# Side-chain changes in a nanobody designed against a Saccharopolyspora protease inhibitor

Target, a protease inhibitor from Saccharopolyspora: MTATRLIGHIASAALLTTAAALVPLAAGAATMPEVAASSLNLTVTGQPGTAQFRSAVLTCEPTGGTHPNAPAACENLTGVNGDFQELTKEPAPAMCTLDLKQVTLRATGTWRGKPVNFEREFANVCVAKSHTGEVFSF

Starting nanobody, numbered sequentially along the chain: QVQLQESGGGLVQAGGSLRLSCAASGTILSLKINGWYRQAPGKERELVAGIRPDGGTEYADSVKSRFTISRDNAKNTVYLQMNSLKPEDTAVYYCAAFNMGPILNVYWGQGTQVTVSS

In silico complex, binder last:
Amino acid sequence: MTATRLIGHIASAALLTTAAALVPLAAGAATMPEVAASSLNLTVTGQPGTAQFRSAVLTCEPTGGTHPNAPAACENLTGVNGDFQELTKEPAPAMCTLDLKQVTLRATGTWRGKPVNFEREFANVCVAKSHTGEVFSF
Amino acid sequence: QVQLQESGGGLVQAGGSLRLSCAASGTILSLKINGWYRQAPGKERELVAGIRPDGGTEYADSVKSRFTISRDNAKNTVYLQMNSLKPEDTAVYYCAAFNMGPILNVYWGQGTQVTVSS
């Protein structure tokens, strides 16, 4: 029965060539990431000698990045259409101390295609957060 | 040009009193947060007492009831009355003034030494 030898090869070939079927895996990896309408690099920098530096990437529409509370941060920015000057204009009620442990907040990137370049100093992190909601809470 | 000038520091025995003054030129202190901060050798600068434009005050727990911050708007001067002084109050004392909300500038005095001997 010479056919038996062919069956062995075909079974292997069926296995085989589906090695080409690994293609599916590549297809899974080809899922395109969504392009966010807004993408921001956010930093909080303490005074020299404190070595305090925190950063986050925030994306909005869709919400994402490394920000620990991106949904709330995006909501805060949507409320002011990405205008960081407007965001920081009025503080939320907060009981902040008068400590002078200054922090610098910086945002760079884009909001709905418009450039963002914001930098502002605050007396301490409590005051900074009271002016920026969740945006710089990381 | 803003300048803050401290005075009233010195050497005093424990249990004694001092009054520090901080006179300002080139700015109106009543429109700013005004504060006294101190730095002992090897330590970070810390808040001692502060006064807001609305007159609200804040004190560090270590000085509460012993120290009083006040402001004389006519003289554009802020004061720190320091009673029942302790050796641990020994430090350089600085006055500062800054705008509420986002800071554009922080103005500092040069500092005045307070030394409390036991």
């Amino acid at each position: 029965m010479t056919a038996t030898r062919l069956i062995g090869h075909i079974a292997s070939a069926a296995l085989l060539t589906t090695a080409a079927a690994l293609v599916p895996l590549a297809a899974g990896a080809a899922t395109m990431p969504e392009v966010a309408a807004s993408s921001l690099n956010l930093t909080v920098t303490g005074q020299p000698g404190t070595a305090q530096f925190r950063s986050a990437v925030l994306t909005c529409e869709p919400t994402g990045g490394t920000h620990p509370n991106a949904p709330a941060a995006c909501e805060n920015l949507t409320g002011v259409n990405g205008d960081f000057q407007e965001l920081t204009k009025e503080p939320a009620p907060a009981m902040c101390t008068l400590d002078l442990k200054q922090v610098t907040l910086r945002a760079t990137g884009t909001w709905r295609g418009k450039p963002v370049n914001f930098e502002r100093e605050f007396a301490n992190v409590c005051v900074a957060k009271s002016h920026t909601g969740e945006v710089f809470s990381f | 040009q803003v300048q803050l000038q401290e005075s009233g520091g010195g050497l005093v025995q424990a249990g004694g009193s001092l009054r520090l003054s901080c006179a300002a030129s080139g700015t109106i202190l009543s429109l700013k947060i005004n504060g006294w901060y101190r730095q002992a050798p090897g330590k970070e600068r810390e808040l001692v007492a502060g006064i807001r434009p609305d007159g609200g005050t804040e004190y560090a727990d270590s000085v509460k009831s012993r120290f009083t911050i006040s402001r004389d708007n006519a003289k554009n001067t802020v004061y720190l009355q320091m009673n029942s002084l302790k050796p641990e109050d020994t430090a350089v004392y600085y006055c500062a003034a800054f705008n509420m909300g986002p800071i554009l500038n922080v103005y500092w005095g040069q500092g005045t030494q307070v030394t409390v001997s036991s």

All structures and binding effects described here are computed rather than measured.

## Arg52→Gly and Val106→Phe

One would expect the Arg52→Gly, Val106→Phe variant to bind much more weakly than the starting design, which serves as the template. In that design, CDR2 Arg52 hydrogen-bonds to the backbone of target Cys96 and rests against target Leu98, while CDR3 Val106 contacts target Leu100. The variant yields no reliable pose. Glycine removes the side chain behind the CDR2 contacts and phenylalanine adds bulk, so either could be responsible.

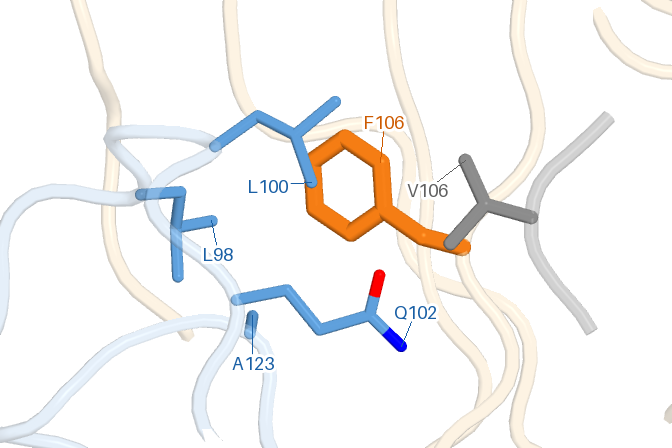
Val106→Phe near target Leu98, Leu100, Gln102 and Ala123, with the old side chain in gray, the new one in orange and target residues in blue. These views use one predicted model apiece and draw its polar contacts as dashes; the text goes by what most predictions agree on, which may be fewer bonds.

## Ile33→Arg and Phe98→Ser

The predicted verdict for Ile33→Arg with Phe98→Ser is greatly worsened binding. Ile33 in CDR1 has no consistent target contact, whereas the binder's Phe98, in CDR3, lies against target Leu100 and Ala123. The variant cannot be placed on the target with confidence. A small, polar serine probably covers that nonpolar surface poorly, although the new arginine may also contribute.

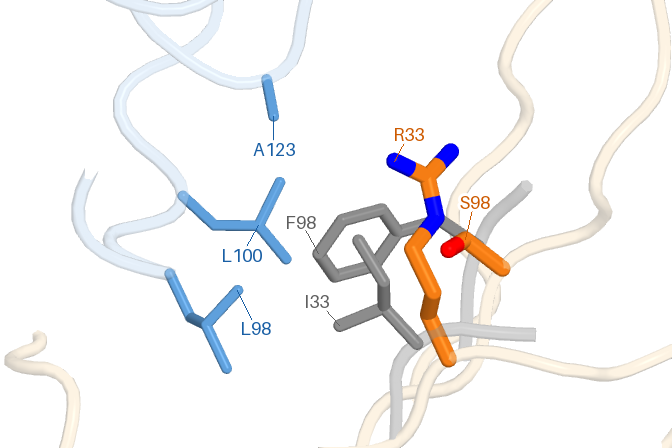
Ile33→Arg and Phe98→Ser near target Leu98, Leu100 and Ala123, with the variant laid onto the earlier pose.

## Ile103→Tyr

With Ile103→Tyr applied, binding is presumably enhanced. The CDR3 isoleucine only grazes target Glu121. Tyrosine lies along target Arg120 and hydrogen-bonds to both that residue and Gln85, in a target helix. Binder Arg52 also picks up target Met95, while binder Pro102 loses target Phe122. A longer side chain with a polar tip plausibly helps by engaging surface that is otherwise unused in this design. The variant becomes the template.

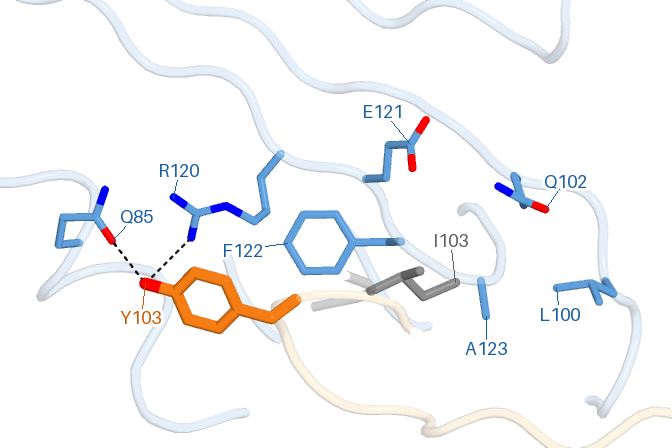
Ile103→Tyr with target residues including Gln85, Arg120 and Glu121.

## Arg52→Tyr and Leu104→Ile

In simulations, the variant combining Arg52→Tyr and Leu104→Ile binds far less favorably than the template. Arg52 had contacted target Met95, Leu98 and the Cys96 backbone. Leu104, in CDR3, had nestled among target Gln102, Glu121, Phe122 and Ala123. No dependable pose emerges. Tyrosine lacks arginine's flexibility and charge, and isoleucine branches closer to the backbone than leucine, but their effects cannot be separated.

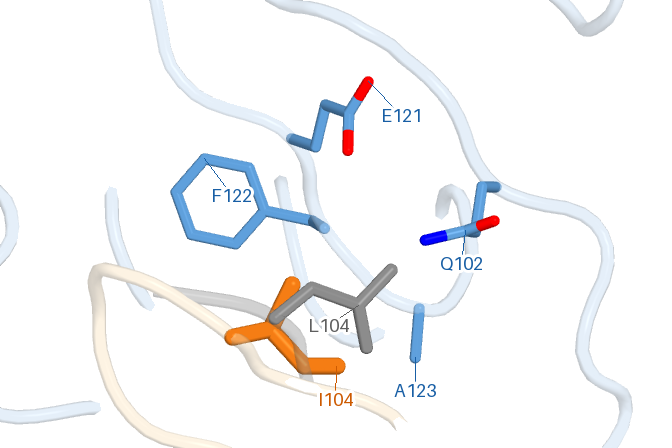
Leu104→Ile beside target Gln102, Glu121, Phe122 and Ala123.

## Phe98→Arg

With Phe98→Arg, binding is expected to decrease relative to the template. Arginine keeps the contact with target Leu100 but loses Ala123, and binder Arg52 lets go of target Met95 and the Cys96 backbone. There are compensations: binder Ile33 reaches target Leu98, binder Pro102 forms a backbone hydrogen bond to target Arg120, and binder Glu58 no longer sits near the like-charged target Asp99. The net loss suggests that a flexible, charged chain fits this nonpolar site less well than a phenyl ring.

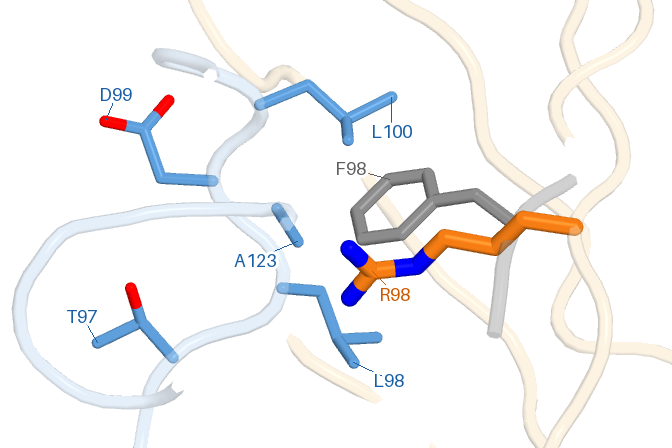
Phe98→Arg near target Leu98, Leu100 and Ala123.

## Pro102→Leu

One would expect the Pro102→Leu variant to bind more weakly than the template. The CDR3 proline rests on target His131, whereas leucine meets target Thr88 instead. Binder Ile33 gains target Leu98 and the Glu58–Asp99 charge pairing eases, but binder Leu47 loses target Asp99 and Arg52 loses target Met95. Proline restricts the backbone, so it may help hold CDR3 in a suitable shape.

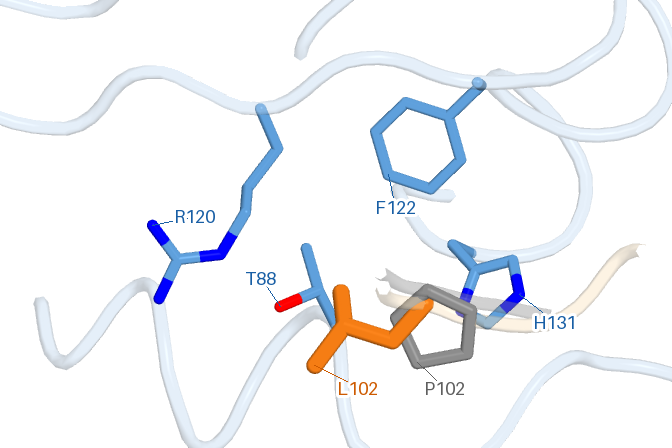
Pro102→Leu with target Thr88, Arg120, Phe122 and His131.

## Ile51→Val and Phe98→Lys

For Ile51→Val with Phe98→Lys, the computed verdict is much worse binding. Ile51 in CDR2 only brushes target Leu98, while Phe98 covers target Leu100 and Ala123. The variant's placement is too uncertain to assign contacts. Lysine is the likelier cause, given the result with arginine, but the valine is not tested alone.

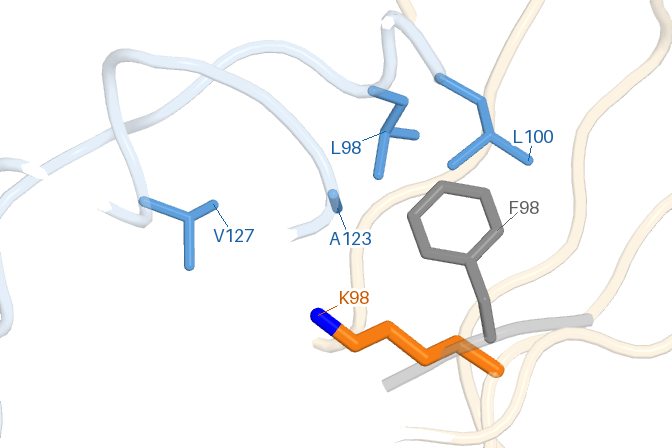
Phe98→Lys near target Leu98, Leu100, Ala123 and Val127, with the variant laid onto the earlier pose.

## Gly50→Asn and Leu104→Phe

With Gly50→Asn and Leu104→Phe applied, binding is presumably reduced. In CDR2, asparagine turns a marginal contact with target Leu98 into a hydrogen bond to its backbone. Phenylalanine retains all of Leu104's partners and adds target Leu100, and binder Ile33, Tyr37 and Met100 gain contacts too. However, binder Leu47 loses target Leu98, and Arg52 loses target Met95 and the Cys96 backbone. The added bulk may displace interactions that matter more than those it creates.

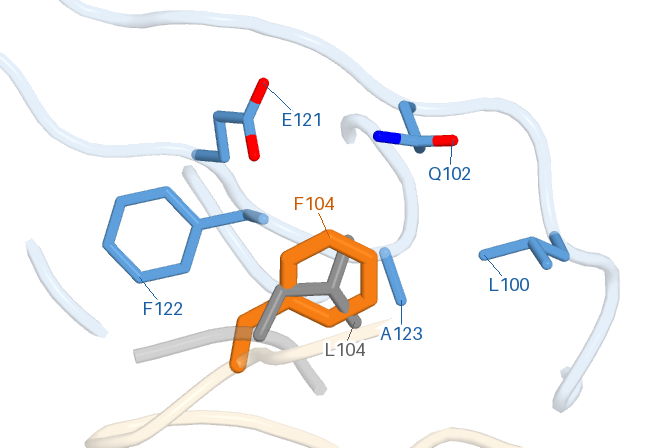
Leu104→Phe among target Leu100, Gln102, Glu121, Phe122 and Ala123.

## Glu58→Ser and Phe98→Met

In simulations, the Glu58→Ser, Phe98→Met variant binds far less favorably than the template and finds no well-defined pose. Although CDR2 Glu58 sits near the like-charged target Asp99, it also lies against target Thr97 and Leu98 and hydrogen-bonds to the Leu98 backbone. Serine removes the charge but is probably too short to keep those contacts. Methionine is nonpolar but lacks the flat ring that meets target Leu100 and Ala123. Either loss could account for the result.

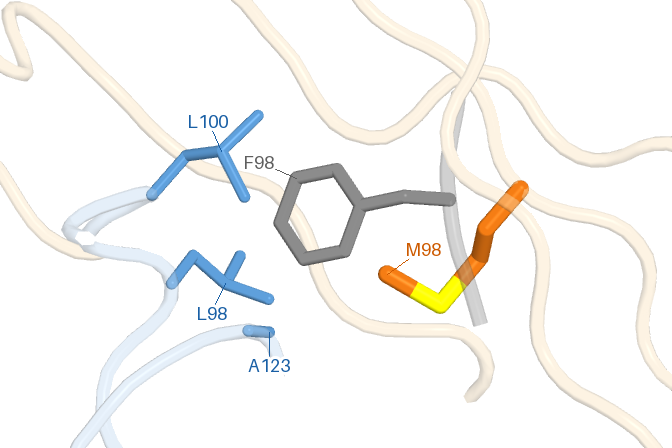
Phe98→Met near target Leu98, Leu100 and Ala123, with the variant laid onto the earlier pose.

## Ile33→Val and Asn105→Asp

Once Ile33→Val and Asn105→Asp are introduced, binding is expected to increase. Valine settles against target Leu98, where the template's isoleucine has no steady contact. CDR3 position 105 has no stable partner before or after. Binder Glu58 is no longer close to target Asp99, while Arg52 loses target Met95. The nonpolar contact and reduced repulsion may help, but both also appear in variants predicted to bind more weakly, so they explain the gain only partly. Both changes enter the template.

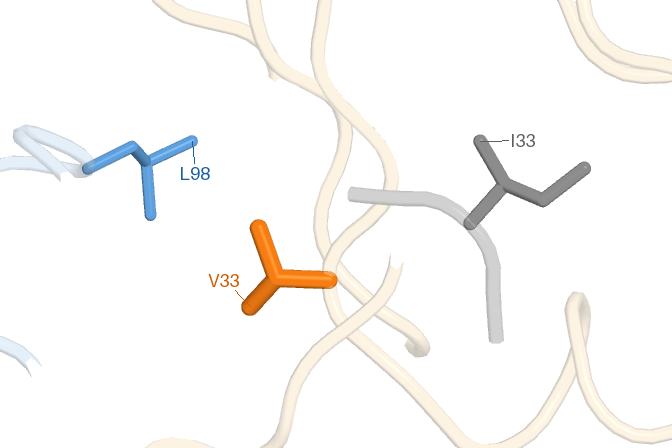
Ile33→Val beside target Leu98, with the old binder laid onto the new pose.

## Gly101→Thr and Tyr103→Phe

One would expect the Gly101→Thr, Tyr103→Phe variant to bind more weakly than the template. In CDR3, threonine contacts target His131, which glycine only skims. Phenylalanine leaves tyrosine's place on target Arg120 for target Leu100, Gln102 and Glu121 through Ala123, largely the surface used by binder Leu104. Leu104 then loses target Gln102, binder Phe98 loses Ala123, and binder Pro102 loses His131. The loop appears to rearrange at the expense of established contacts, and either change could drive this.

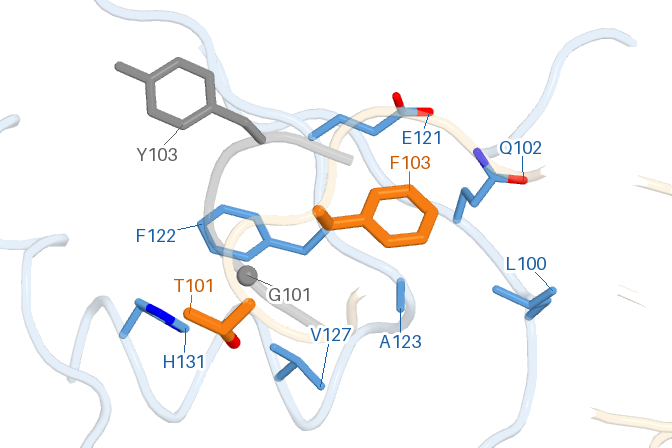
Gly101→Thr and Tyr103→Phe with target residues including Leu100, Phe122 and His131, the old binder laid onto the new pose.

## Leu31→Glu and Val106→Lys

The modelled verdict for Leu31→Glu with Val106→Lys is improved binding. CDR1 position 31 makes no lasting target contact with either residue. At position 106, valine's contact with target Leu100 gives way to a lysine that lies along target Gln102 and hydrogen-bonds to it. Binder Phe98 gains target Leu98, while binder Arg45 loses a backbone hydrogen bond to target Lys101. Lysine's long chain and donor tip suit a glutamine partner, though the glutamate may contribute indirectly. Both changes are carried forward.

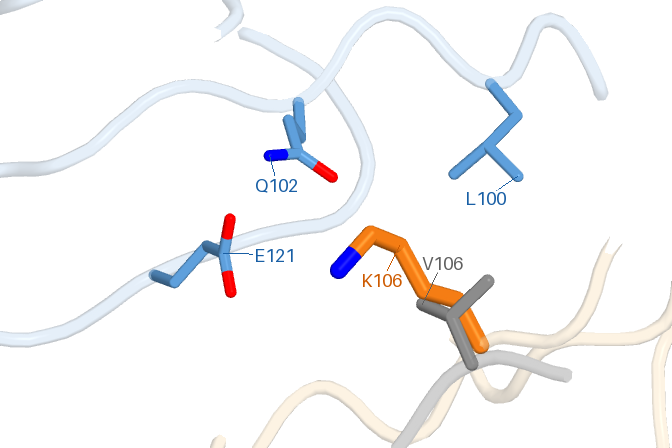
Val106→Lys near target Leu100, Gln102 and Glu121.

## Tyr103→Ile

With Tyr103→Ile applied, binding is presumably maintained. The hydrogen bond to target Gln85 disappears, but isoleucine now contacts target Arg120, which it does not do in the starting design. This suggests that resting against Arg120 is enough in the current template, and that tyrosine's earlier advantage depends on the surrounding sequence. The template keeps Tyr103.

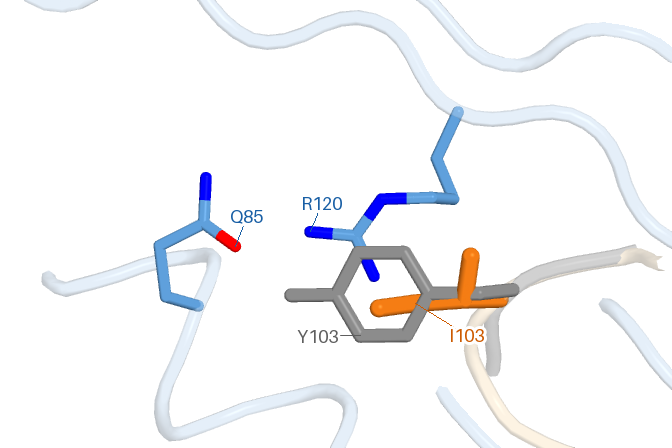
Tyr103→Ile with target Gln85 and Arg120.

## Ile51→Asn and Phe98→Leu

In simulations, the variant with Ile51→Asn and Phe98→Leu binds far less favorably than the template. Position 51 stays at the fringe of target Leu98. Leucine at binder position 98 keeps target Leu100 but loses target Leu98 and Ala123. Binder Met100 picks up Ala123, yet binder Leu47 loses target Asp99 and Glu58 again approaches that like charge. Leucine may be too small for the site, and asparagine may disturb a position that usually faces the nanobody core.

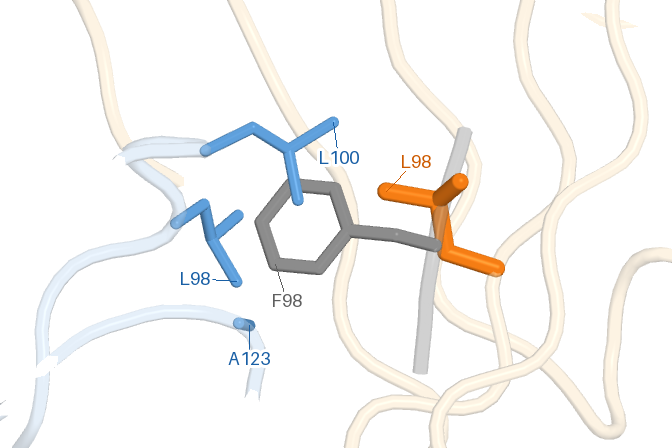
Phe98→Leu near target Leu98, Leu100 and Ala123.

## Asn99→Phe and Tyr103→Trp

With Asn99→Phe and Tyr103→Trp, binding is expected to decrease. CDR3 position 99 loses its faint contact with target Ala123. Tryptophan makes no hydrogen bond to target Gln85 and only skirts Arg120 and Glu121. Binder Leu104 gains a main-chain hydrogen bond with Glu121, but binder Leu47 loses target Asp99 and Phe98 loses target Leu98. Since isoleucine is tolerated without the Gln85 bond, these lost side-chain contacts, including that with Arg120, are the more plausible explanation. Neither change is isolated.

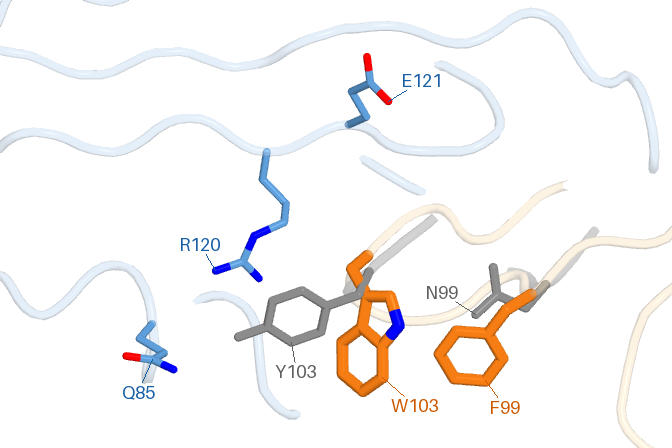
Asn99→Phe and Tyr103→Trp with target Gln85, Arg120 and Glu121.

## Leu104→Pro

One would expect the Leu104→Pro variant to bind much more weakly than the template. Proline still contacts target Glu121, Phe122 and Ala123 but no longer reaches Gln102. Binder Pro102 gains target Phe122 while losing its backbone hydrogen bond to Arg120, and Tyr103 switches its hydrogen bond from target Gln85 to Arg120. These shifts seem modest for so large an effect. Proline's rigid backbone and missing amide hydrogen may also fit poorly beside the target strand.

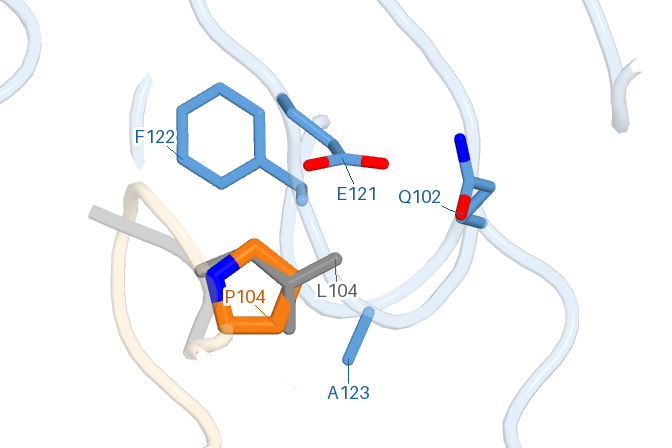
Leu104→Pro beside target Gln102, Glu121, Phe122 and Ala123.

## Phe98→Trp

The predicted verdict for Phe98→Trp is worsened binding. Tryptophan keeps target Leu98 and Leu100 and adds a hydrogen bond to the Leu98 backbone, but it loses Ala123. Framework Tyr37 of the binder shifts its hydrogen bond from the backbone of target Leu98 to that of Leu100 and stops resting against Leu100. The larger ring seems to compete with Tyr37, so the site apparently selects for shape as well as aromatic character.

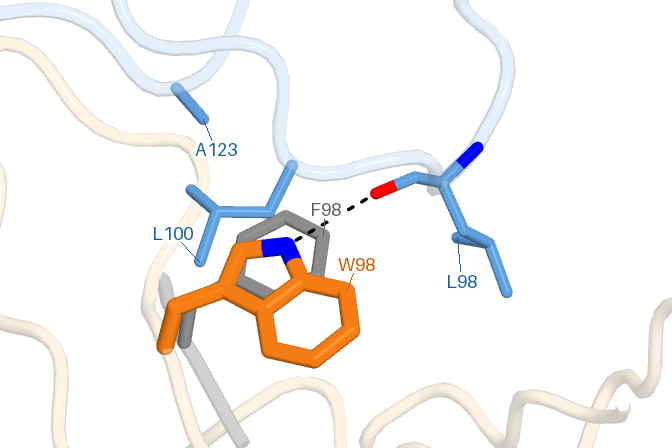
Phe98→Trp near target Leu98, Leu100 and Ala123.

## Final design and target preferences

The best design carries Leu31→Glu, Ile33→Val, Ile103→Tyr, Asn105→Asp and Val106→Lys. It is predicted to bind far better than the starting design, and its interface is modelled with confidence.

Final sequence: QVQLQESGGGLVQAGGSLRLSCAASGTILSEKVNGWYRQAPGKERELVAGIRPDGGTEYADSVKSRFTISRDNAKNTVYLQMNSLKPEDTAVYYCAAFNMGPYLDKYWGQGTQVTVSS

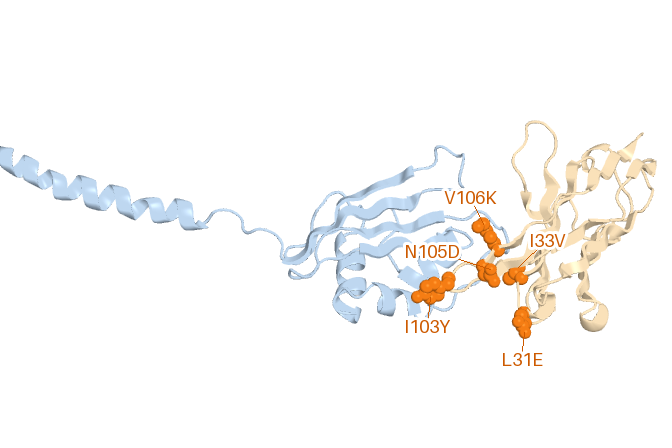
The final complex, with the target in pale blue, the binder in pale orange and side chains that differ from the start as orange spheres.

The predictions favor a binder that encloses the target loop from Cys96 to Gln102. Binder Val33, Leu47 and Phe98 supply nonpolar contact with target Leu98, while Tyr37, Phe98 and Trp108 cover target Leu100. Binder Tyr37, Arg52 and Glu58 hydrogen-bond to the loop's backbone, and Glu44 forms a salt bridge with target Lys101. The framework residues among these are never varied, so their role is inferred from contacts alone.

In CDR3, the predictions favor phenylalanine at position 98, bridging the target loop and Ala123. Every replacement fares worse, with arginine and tryptophan tested alone. They also favor proline at 102, against target Thr88 and His131, and leucine at 104, between target Gln102 and the Arg120–Phe122 strand. Position 103 appears to need a side chain that rests on Arg120, which tyrosine or isoleucine can do in the final background. Lysine at 106 suits target Gln102, although its benefit is seen only together with Glu31.

The predictions argue against replacing Phe98 or Pro102 and against proline at 104. Less certainly, because those changes come in pairs, they disfavor replacing Arg52 or Glu58 and adding bulk at 50, 101 or 104. New contacts are not favored when they displace the binder's existing hold on the target loop and strand.